Reading a nanobody interface through side-chain swaps

The starting design is a nanobody (VHH) modelled against the helical face of a bacterial Hpt domain-containing protein. The structures are computed rather than measured, so every effect on binding is a prediction too.

Target sequence: MTGDGLSSPVDLSYLQEYTDGDTEMIASLLDVFRETVSESLEVLKSAIQDPSMASWKSAAHKLKGAAGYVGATHMKALCDTAQNMDEGTLEEKQARFNEILYSYERVTLFLKERKL

Starting nanobody: QVQLVESGGALVQPGGSLRLSCAASGFTFDPFLVRWYRQAPGKEREWVAGMVPRTGLTSYEDSVKGRFTISRDDARNTVYLQMNSLKPEDTAVYYCNVLSDTEYWGQGTQVTVSS

This is the structural model for those sequences.
């Protein structure tokens, strides 16, 4: 089951449980999440043209970690797929990047709607 | 492969100090939440301290505030728990924990505070 049609793009209960409900820590982690994703998406996008998979895998790993701790399980799964690519055509990498970008846009909208 | 390895646990007298280390491989601690937990014999694992490395935000369980300090060394990809004014109640196995794509745990390091 994908996370976007039948469930929230973010499950904040992971963050709430992990931080023991500490609002300041939650806000800090969400700020770090947005910063990390923004930086890593730029790297992932640049890596599409790079025949070496090193930058691609590194960026995908950071994206997966960030998506994981905010409870964005669908985004995390897409990042995991990208991280596990041992090779990829430009078209394959572009498709993986677009999926991740779209999933992040859904997460961003969800957070904005909740004033987070 | 993500691995966390704790070290620095020892037998110390009450009032003594120890510095625990948690070394990471397969990822960097920034930006992930890092926590220390401890488990005394026959008890459930309990949270001790946490840190958001990028912002430097820290949080501590009440019984350790002022005695324990969590810090990091980016060059060594290591997080530390400085434990001062140790009490017999601090006797436990101490675990490093990181929340990334999932929760990762180290194997633990034994701290024993005994006269």
């Amino acid at each position: 089951m994908t996370g976007d049609g039948l469930s929230s793009p973010v499950d904040l209960s992971y963050l709430q449980e992990y931080t023991d409900g500490d609002t300041e820590m939650i806000a800090s982690l969400l700020d770090v999440f947005r910063e990390t994703v923004s930086e890593s998406l730029e790297v992932l996008k640049s890596a599409i043209q790079d025949p070496s998979m090193a930058s691609w895998k590194s960026a995908a790993h950071k994206l997966k970690g960030a998506a994981g701790y905010v409870g964005a399980t669908h985004m995390k799964a897409l990042c995991d797929t990208a991280q596990n690519m041992d090779e990829g055509t430009l078209e394959e990498k572009q498709a993986r990047f677009n999926e991740i970008l779209y999933s992040y846009e859904r997460v961003t909208l969800f957070l904005k709607e909740r004033k987070l | 492969q993500v691995q966390l390895v704790e070290s620095g646990g020892a037998l110390v007298q009450p009032g003594g100090s120890l510095r625990l280390s948690c070394a990471a491989s397969g990822f960097t601690f920034d930006p992930f939440l890092v926590r220390w937990y401890r488990q005394a014999p026959g008890k459930e694992r309990e949270w001790v301290a946490g840190m958001v490395p990028r912002t430097g935000l820290t949080s501590y369980e009440d019984s350790v505030k002022g005695r324990f300090t969590i810090s990091r060394d980016d060059a060594r990809n290591t997080v530390y728990l400085q434990m001062n004014s140790l009490k017999p109640e601090d006797t436990a196995v101490y675990y490093c924990n990181v929340l990334s794509d999932t929760e990762y745990w180290g194997q633990g390091t034994q701290v024993t505070v005994s006269s």

Residues are numbered sequentially along each chain, not by an antibody scheme. The binder's CDR1 (Pro31, Phe32, Leu33, Arg35) stretches across target Tyr18, Leu29, Val32, Thr36, Gly65 and Tyr69. Its CDR2 (Val52, Arg54, Thr55, Leu57) follows the target helix from Glu24 to Glu39. In CDR3, Leu99 meets target Tyr18 and Tyr69, while Asp101 forms a salt bridge with target Lys64. Each trial alters the binder and is compared with the running best.

1. Do F32I in CDR1 and L99F in CDR3 weaken the interaction? Result: No, it is predicted to tighten, and both swaps carry forward. Ile32 keeps contact with target Tyr69 but loses Gly65. Phe99 meets target Tyr18 and Tyr69 as leucine does, and its ring may suit those aromatic neighbours better. Binder Asp101 shifts from target Lys64 to His61, giving up its salt bridge. This trial cannot credit either swap alone.

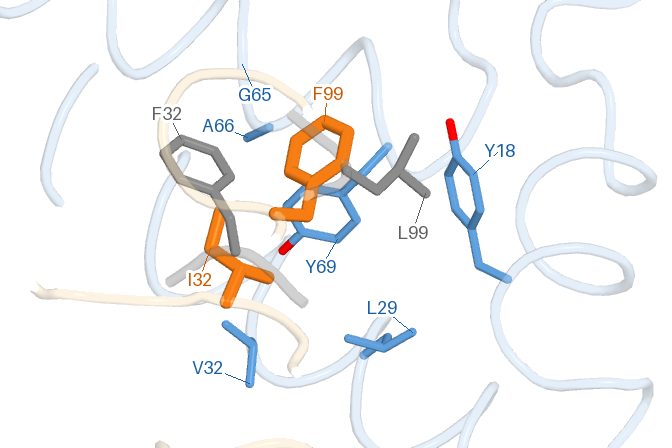
L99F and F32I near target Tyr18, Gly65 and Tyr69, with old side chains gray, new ones orange and target residues blue. Dashes in these pictures mark polar contacts in a single prediction; a bond that most other predictions lack is treated as absent in the text.

2. Is the variant with R54Y and S59Y, both in CDR2, a weaker or stronger partner? Result: Much weaker, by prediction. In the running best, Arg54 forms a salt bridge with target Glu35, and Ser59 hydrogen-bonds to target Asp22 beside Met25. The variant finds no reliable placement. Lost charge at 54, added bulk at 59, or both could be responsible.

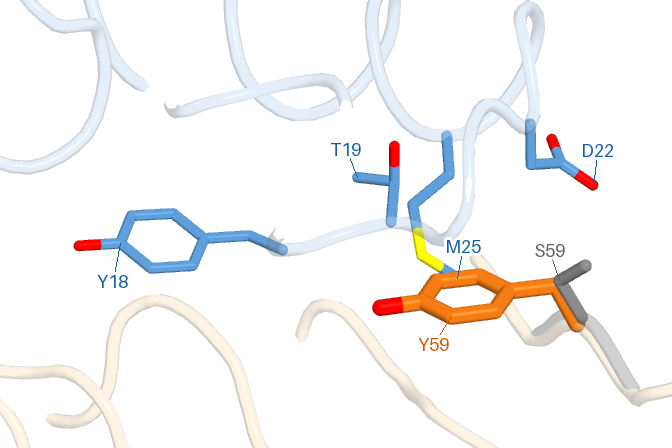
S59Y, laid onto the earlier design's pose, near target Asp22 and Met25.

3. Would R35M in CDR1 count as an affinity-maturing change? Result: No, it sharply erodes predicted affinity. Arg35 lies against target Tyr18, and with methionine the binding arrangement becomes uncertain. Methionine is long and flexible but lacks arginine's flat, charged tip, which often pairs well with aromatic rings.

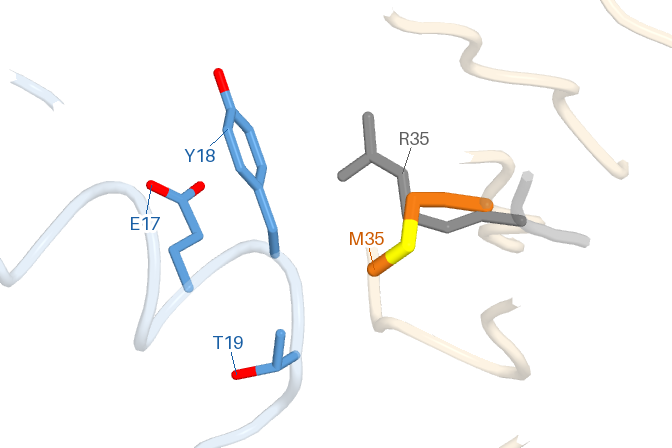
R35M beside target Glu17, Tyr18 and Thr19.

4. What is T58I in CDR2 likely to do to binding? Result: Likely nothing, and the running best stays. Threonine and isoleucine both only graze target Met25, so the extra hydrophobic surface probably has little to bury.

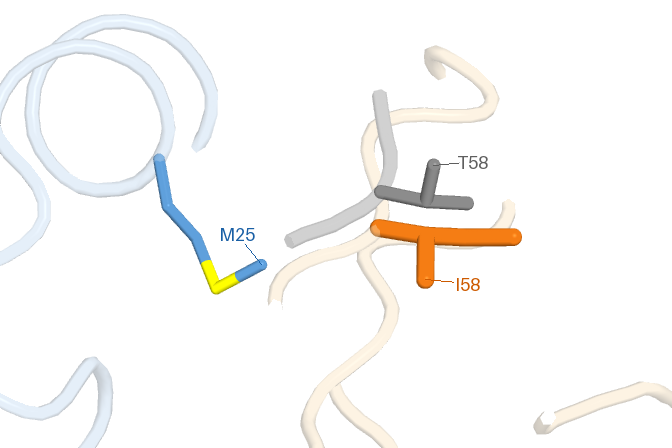
T58I beside target Met25.

5. Is the variant with L57G in CDR2 a stronger binder? Result: No, it is predicted to be weaker. Leu57 covers target Glu24, Met25 and Ser28, whereas glycine just skims the last two. Binder Thr55 gains packing against target Ser28, apparently too little to replace the missing side chain.

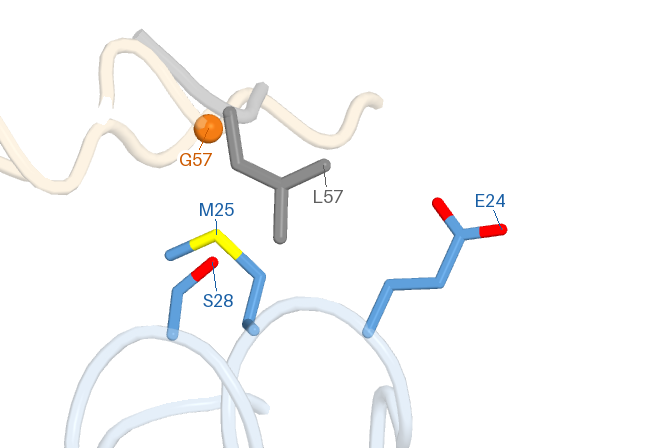
L57G near target Glu24, Met25 and Ser28.

6. Does F99W in CDR3 weaken the interaction? Result: No, the modelled interaction tightens, and Trp99 joins the running best. Tryptophan keeps target Tyr18 and Tyr69, reaches Gly68 and hydrogen-bonds to the backbone of Gly65. Glycines leave a helix backbone exposed, which plausibly suits a broad ring with an NH donor. In the binder's framework, Trp47 also gains a hydrogen bond to the backbone of target Tyr18.

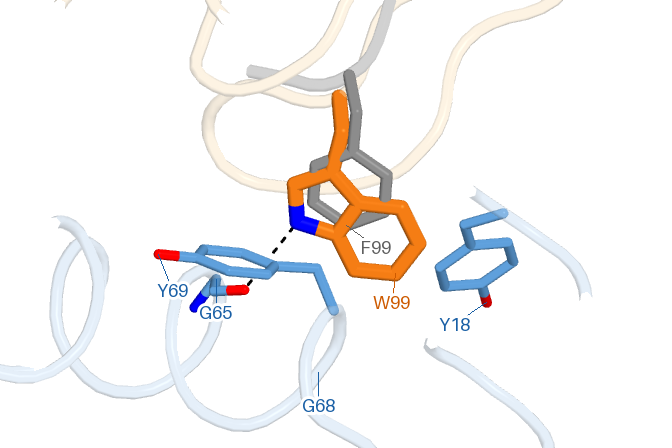
F99W among target Tyr18, Gly65, Gly68 and Tyr69.

7. Is the variant with V52A and L57I, both in CDR2, a weaker or stronger partner? Result: Far weaker, the prediction suggests. Val52 rests on target Met25 and Leu29, and Leu57 on target Glu24 and Met25. With one shortened and the other rebranched, no dependable complex emerges. Either swap could spoil the fit around that methionine.

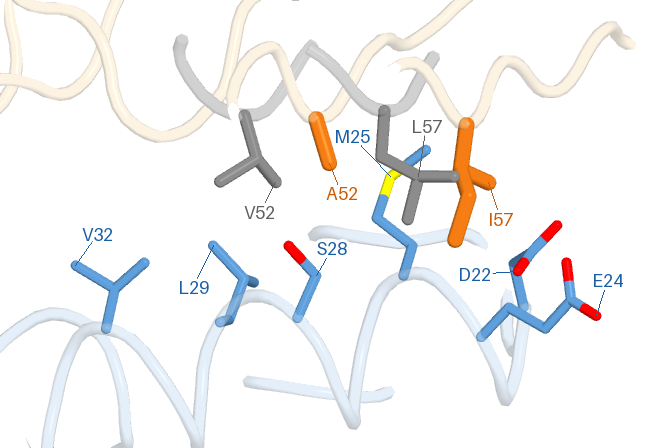
L57I and V52A near target Glu24, Met25 and Leu29.

8. Would L33R in CDR1 mature affinity? Result: No, predicted affinity falls steeply. Leu33 nestles against target Tyr18 and Leu29, and the arginine variant has no convincing placement. A long, charged side chain is probably hard to accommodate in this hydrophobic patch.

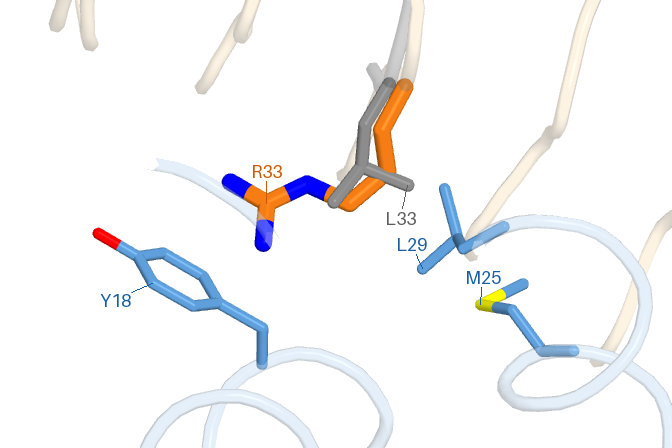
L33R near target Tyr18, Met25 and Leu29.

9. What are R54N in CDR2 and W99I in CDR3 likely to do to binding? Result: Likely diminish it. Asn54 still touches target Val32 but loses the salt bridge to Glu35. Ile99 keeps only target Tyr18, giving up Gly68, Tyr69 and the hydrogen bond to Gly65. Both swaps remove contacts, so their shares of the loss are unknown.

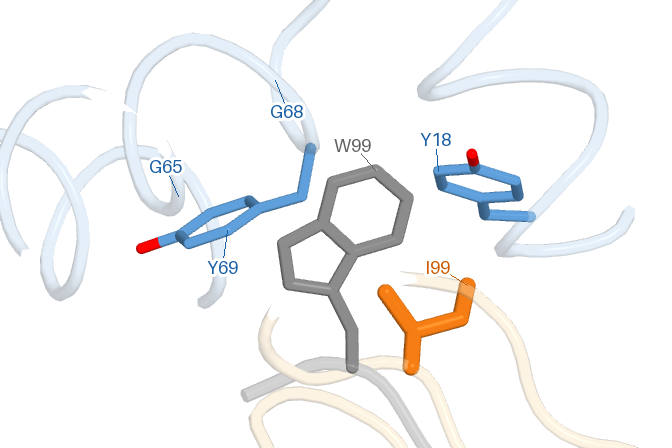
W99I near target Tyr18, Gly65, Gly68 and Tyr69.

10. Is the variant with R35Y in CDR1 a stronger binder? Result: No, it is expected to be far weaker. A tyrosine might stack against target Tyr18 in place of Arg35, yet the model cannot settle on an arrangement. As with methionine, the loss of arginine's shape or charge may be the cause.

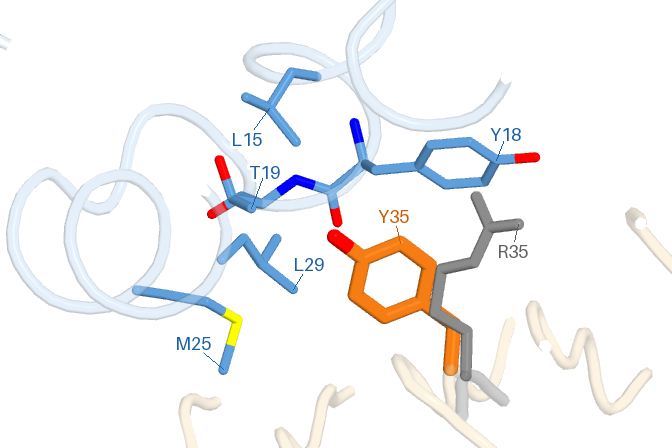
R35Y near target Tyr18, Thr19 and Met25.

11. Does F29D in CDR1 weaken the interaction? Result: No, it is predicted to tighten, and Asp29 carries forward. Binder Phe29 makes no consistent target contact, while aspartate hydrogen-bonds to target His61. An acid plausibly suits this edge of the site, which also carries target Lys62 and Lys64.

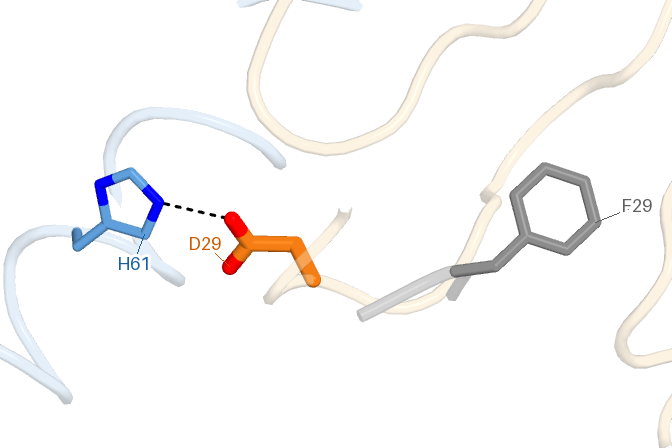
F29D near target His61, with the old binder laid onto the new pose.

12. Is the variant with T55I in CDR2 a weaker or stronger partner? Result: Much weaker, as modelled. Thr55 hydrogen-bonds to target Ser28, and the isoleucine variant cannot be placed with confidence. Isoleucine keeps the branching but replaces the hydroxyl with a larger hydrocarbon group, so the lost bond, crowding or both may matter.

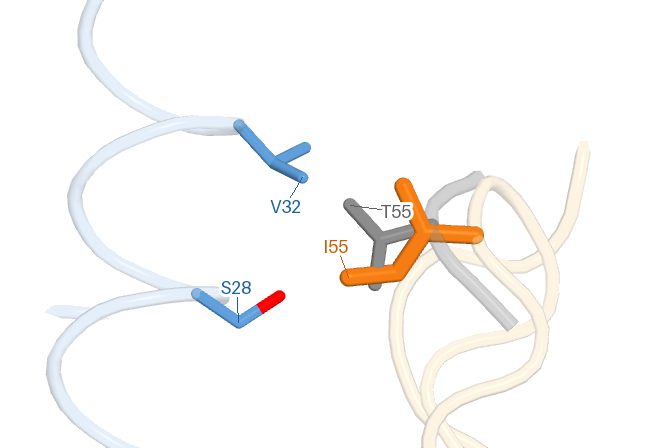
T55I near target Ser28 and Val32.

13. Would V52S in CDR2 count as affinity-maturing? Result: No, it severely erodes computed affinity. Small, polar serine replaces the valine that sits against target Met25 and Leu29, and no trustworthy complex results. This patch seems to need hydrophobic bulk, which would also fit the earlier trial containing V52A.

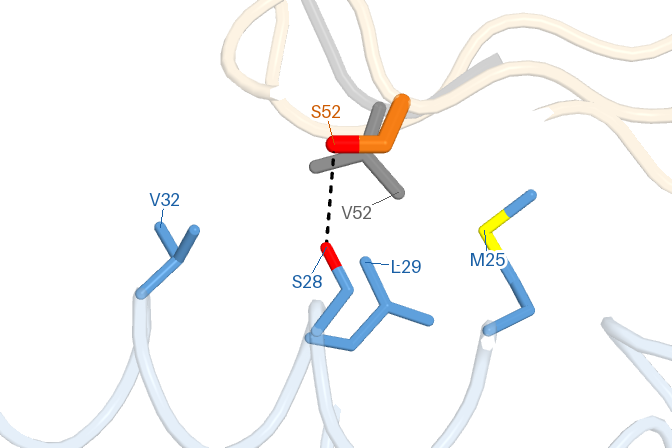
V52S near target Met25 and Leu29.

14. What is I32F in CDR1 likely to do to binding? Result: Likely enhance it, and the starting phenylalanine returns to the running best. Ile32 touches only target Tyr69, while the ring spans target Val32, Thr36, Gly65, Ala66 and Tyr69, apparently filling the groove between helices. This suggests that trial 1 owes its gain to L99F, although the rest of the binder has since changed.

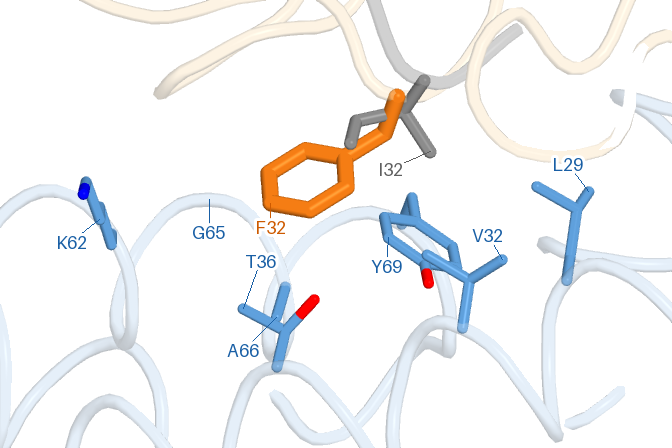
I32F among target Val32, Thr36, Gly65, Ala66 and Tyr69.

15. Is the variant with L33A in CDR1 a stronger binder? Result: No, it is predicted to be much weaker. Alanine stays against target Tyr18 but no longer reaches Leu29. The binder's Ala33 backbone, Arg35 and Asn97 gain hydrogen bonds to target Tyr18, while binder Trp47 loses its own. The new polar contacts apparently cannot make up for the lost hydrophobic filling.

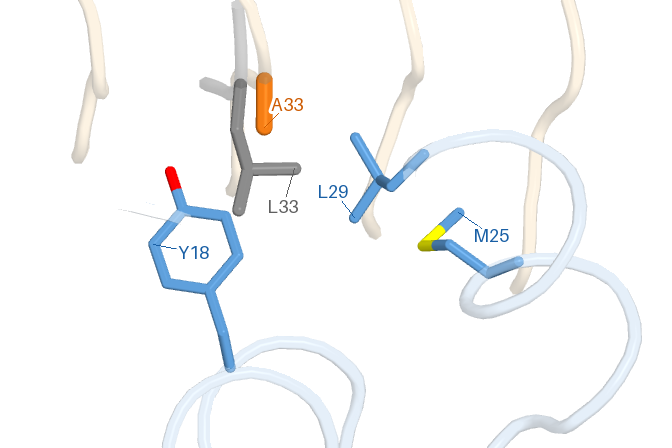
L33A near target Tyr18, Met25 and Leu29.

16. Do R35K in CDR1 and T102K in CDR3 weaken the interaction? Result: Yes, greatly, in the prediction. Lys35 trades arginine's packing against target Tyr18 for a hydrogen bond to that residue's backbone and a salt bridge with target Asp20. Binder position 102 has no lasting target contact before or after. Positive charge alone may be insufficient at 35, but an indirect effect of T102K cannot be excluded.

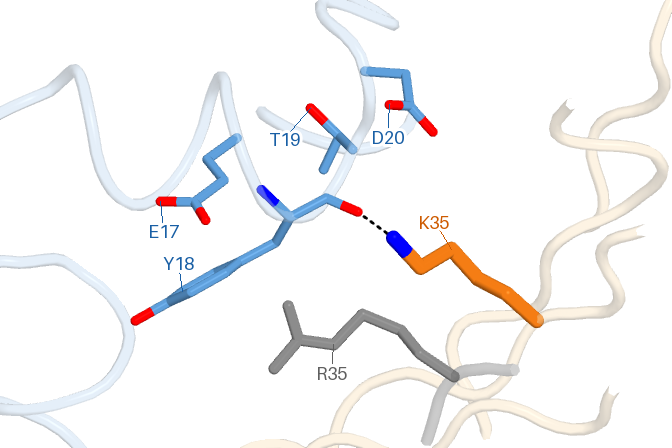
R35K near target Tyr18, Thr19 and Asp20.

17. Is the variant with F32L in CDR1 a weaker or stronger partner? Result: Far weaker, by prediction. Where Phe32 fits closely, leucine only brushes target Leu29, Val32, Thr36 and Tyr69, and loses Gly65 and Ala66. Together with the isoleucine comparison, this suggests that the groove needs a ring's reach as well as hydrophobicity.

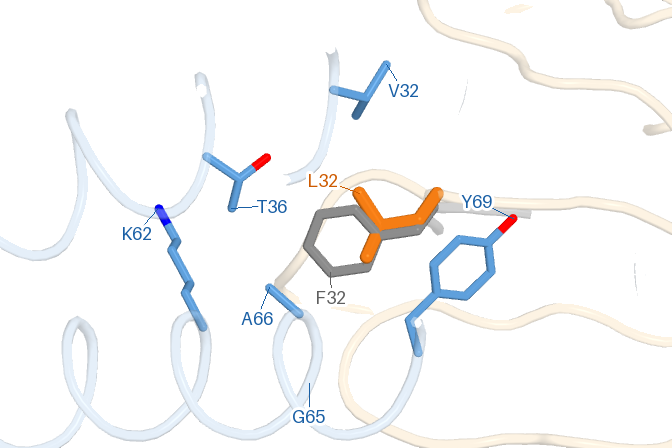
F32L among target Val32, Thr36, Gly65, Ala66 and Tyr69.

18. Would R54Y in CDR2, on its own, mature affinity? Result: No, predicted affinity drops sharply. Arg54 here forms salt bridges with target Glu35 and Glu39 and a hydrogen bond to Thr36, while tyrosine keeps only the contact with target Val32. Binder Phe32 also loses target Val32, Thr36 and Ala66, so arginine may help seat its neighbour. This swap could account for trial 2, leaving the effect of S59Y unknown.

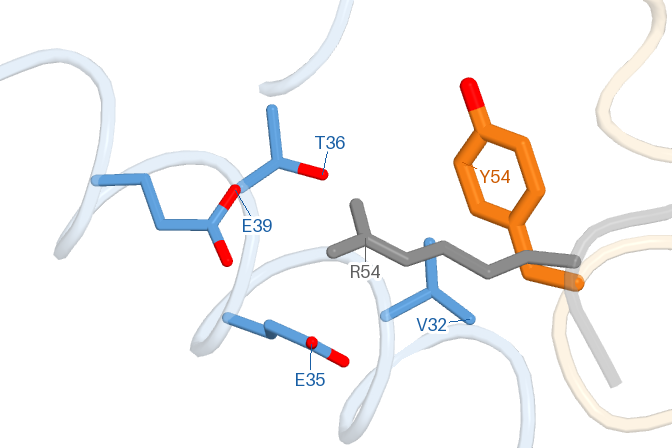
R54Y near target Val32, Glu35, Thr36 and Glu39.

19. What is S100T in CDR3 likely to do to binding? Result: Likely nothing, and Ser100 stays. Either residue makes only glancing contact with target Gly65. Binder Asp101 regains its salt bridge with target Lys64, without a clear benefit.

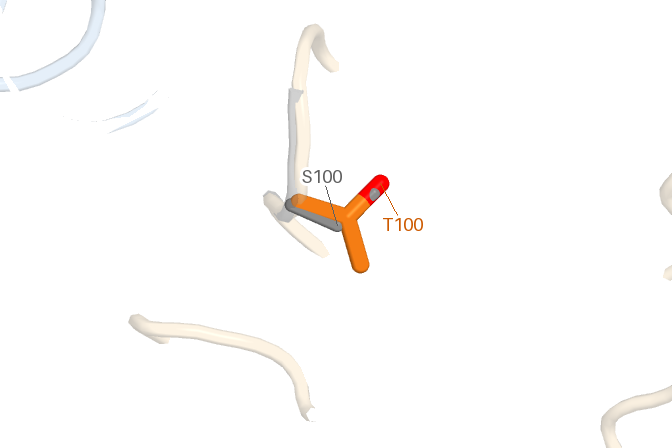
S100T, with no target residue close enough to be drawn.

The best design overall comes from trial 14. It differs from the start by F29D and L99W and is predicted to bind far better, with a confidently modelled interface.

Final nanobody: QVQLVESGGALVQPGGSLRLSCAASGFTDDPFLVRWYRQAPGKEREWVAGMVPRTGLTSYEDSVKGRFTISRDDARNTVYLQMNSLKPEDTAVYYCNVWSDTEYWGQGTQVTVSS

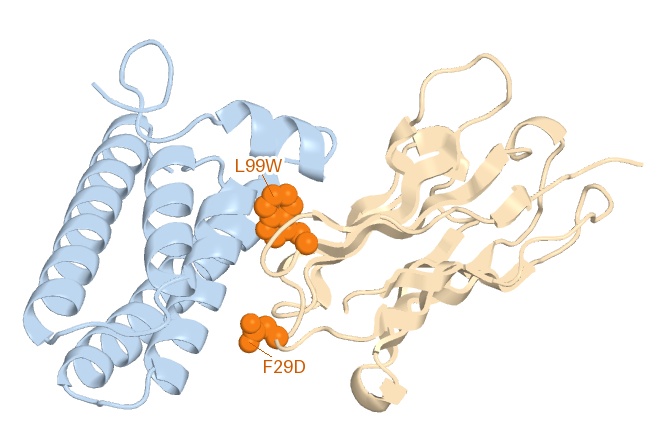
The whole final complex, with the target pale blue, the binder pale orange and side chains that differ from the start as orange spheres.

What does this target want from a binder? The predictions favor large aromatics at two binder positions: Phe32 in the groove between target Val32 and Tyr69, and Trp99 across target Tyr18, Gly68 and Tyr69, bonding to the Gly65 backbone. They favor hydrophobic Leu33, Val52 and Leu57 over the patch formed by target Tyr18, Met25 and Leu29, with binder Arg35 against that tyrosine.

Around this core, they favor matched polar partners: binder Arg54 for target Glu35 and Glu39, binder Thr55 for target Ser28, and binder Asp29 for target His61. Binder positions 58 and 100 tolerate the modest swaps tried. The predictions argue against shrinking the core side chains, putting charge or polarity into the hydrophobic patch, replacing either arginine, or trading close packing for extra hydrogen bonds.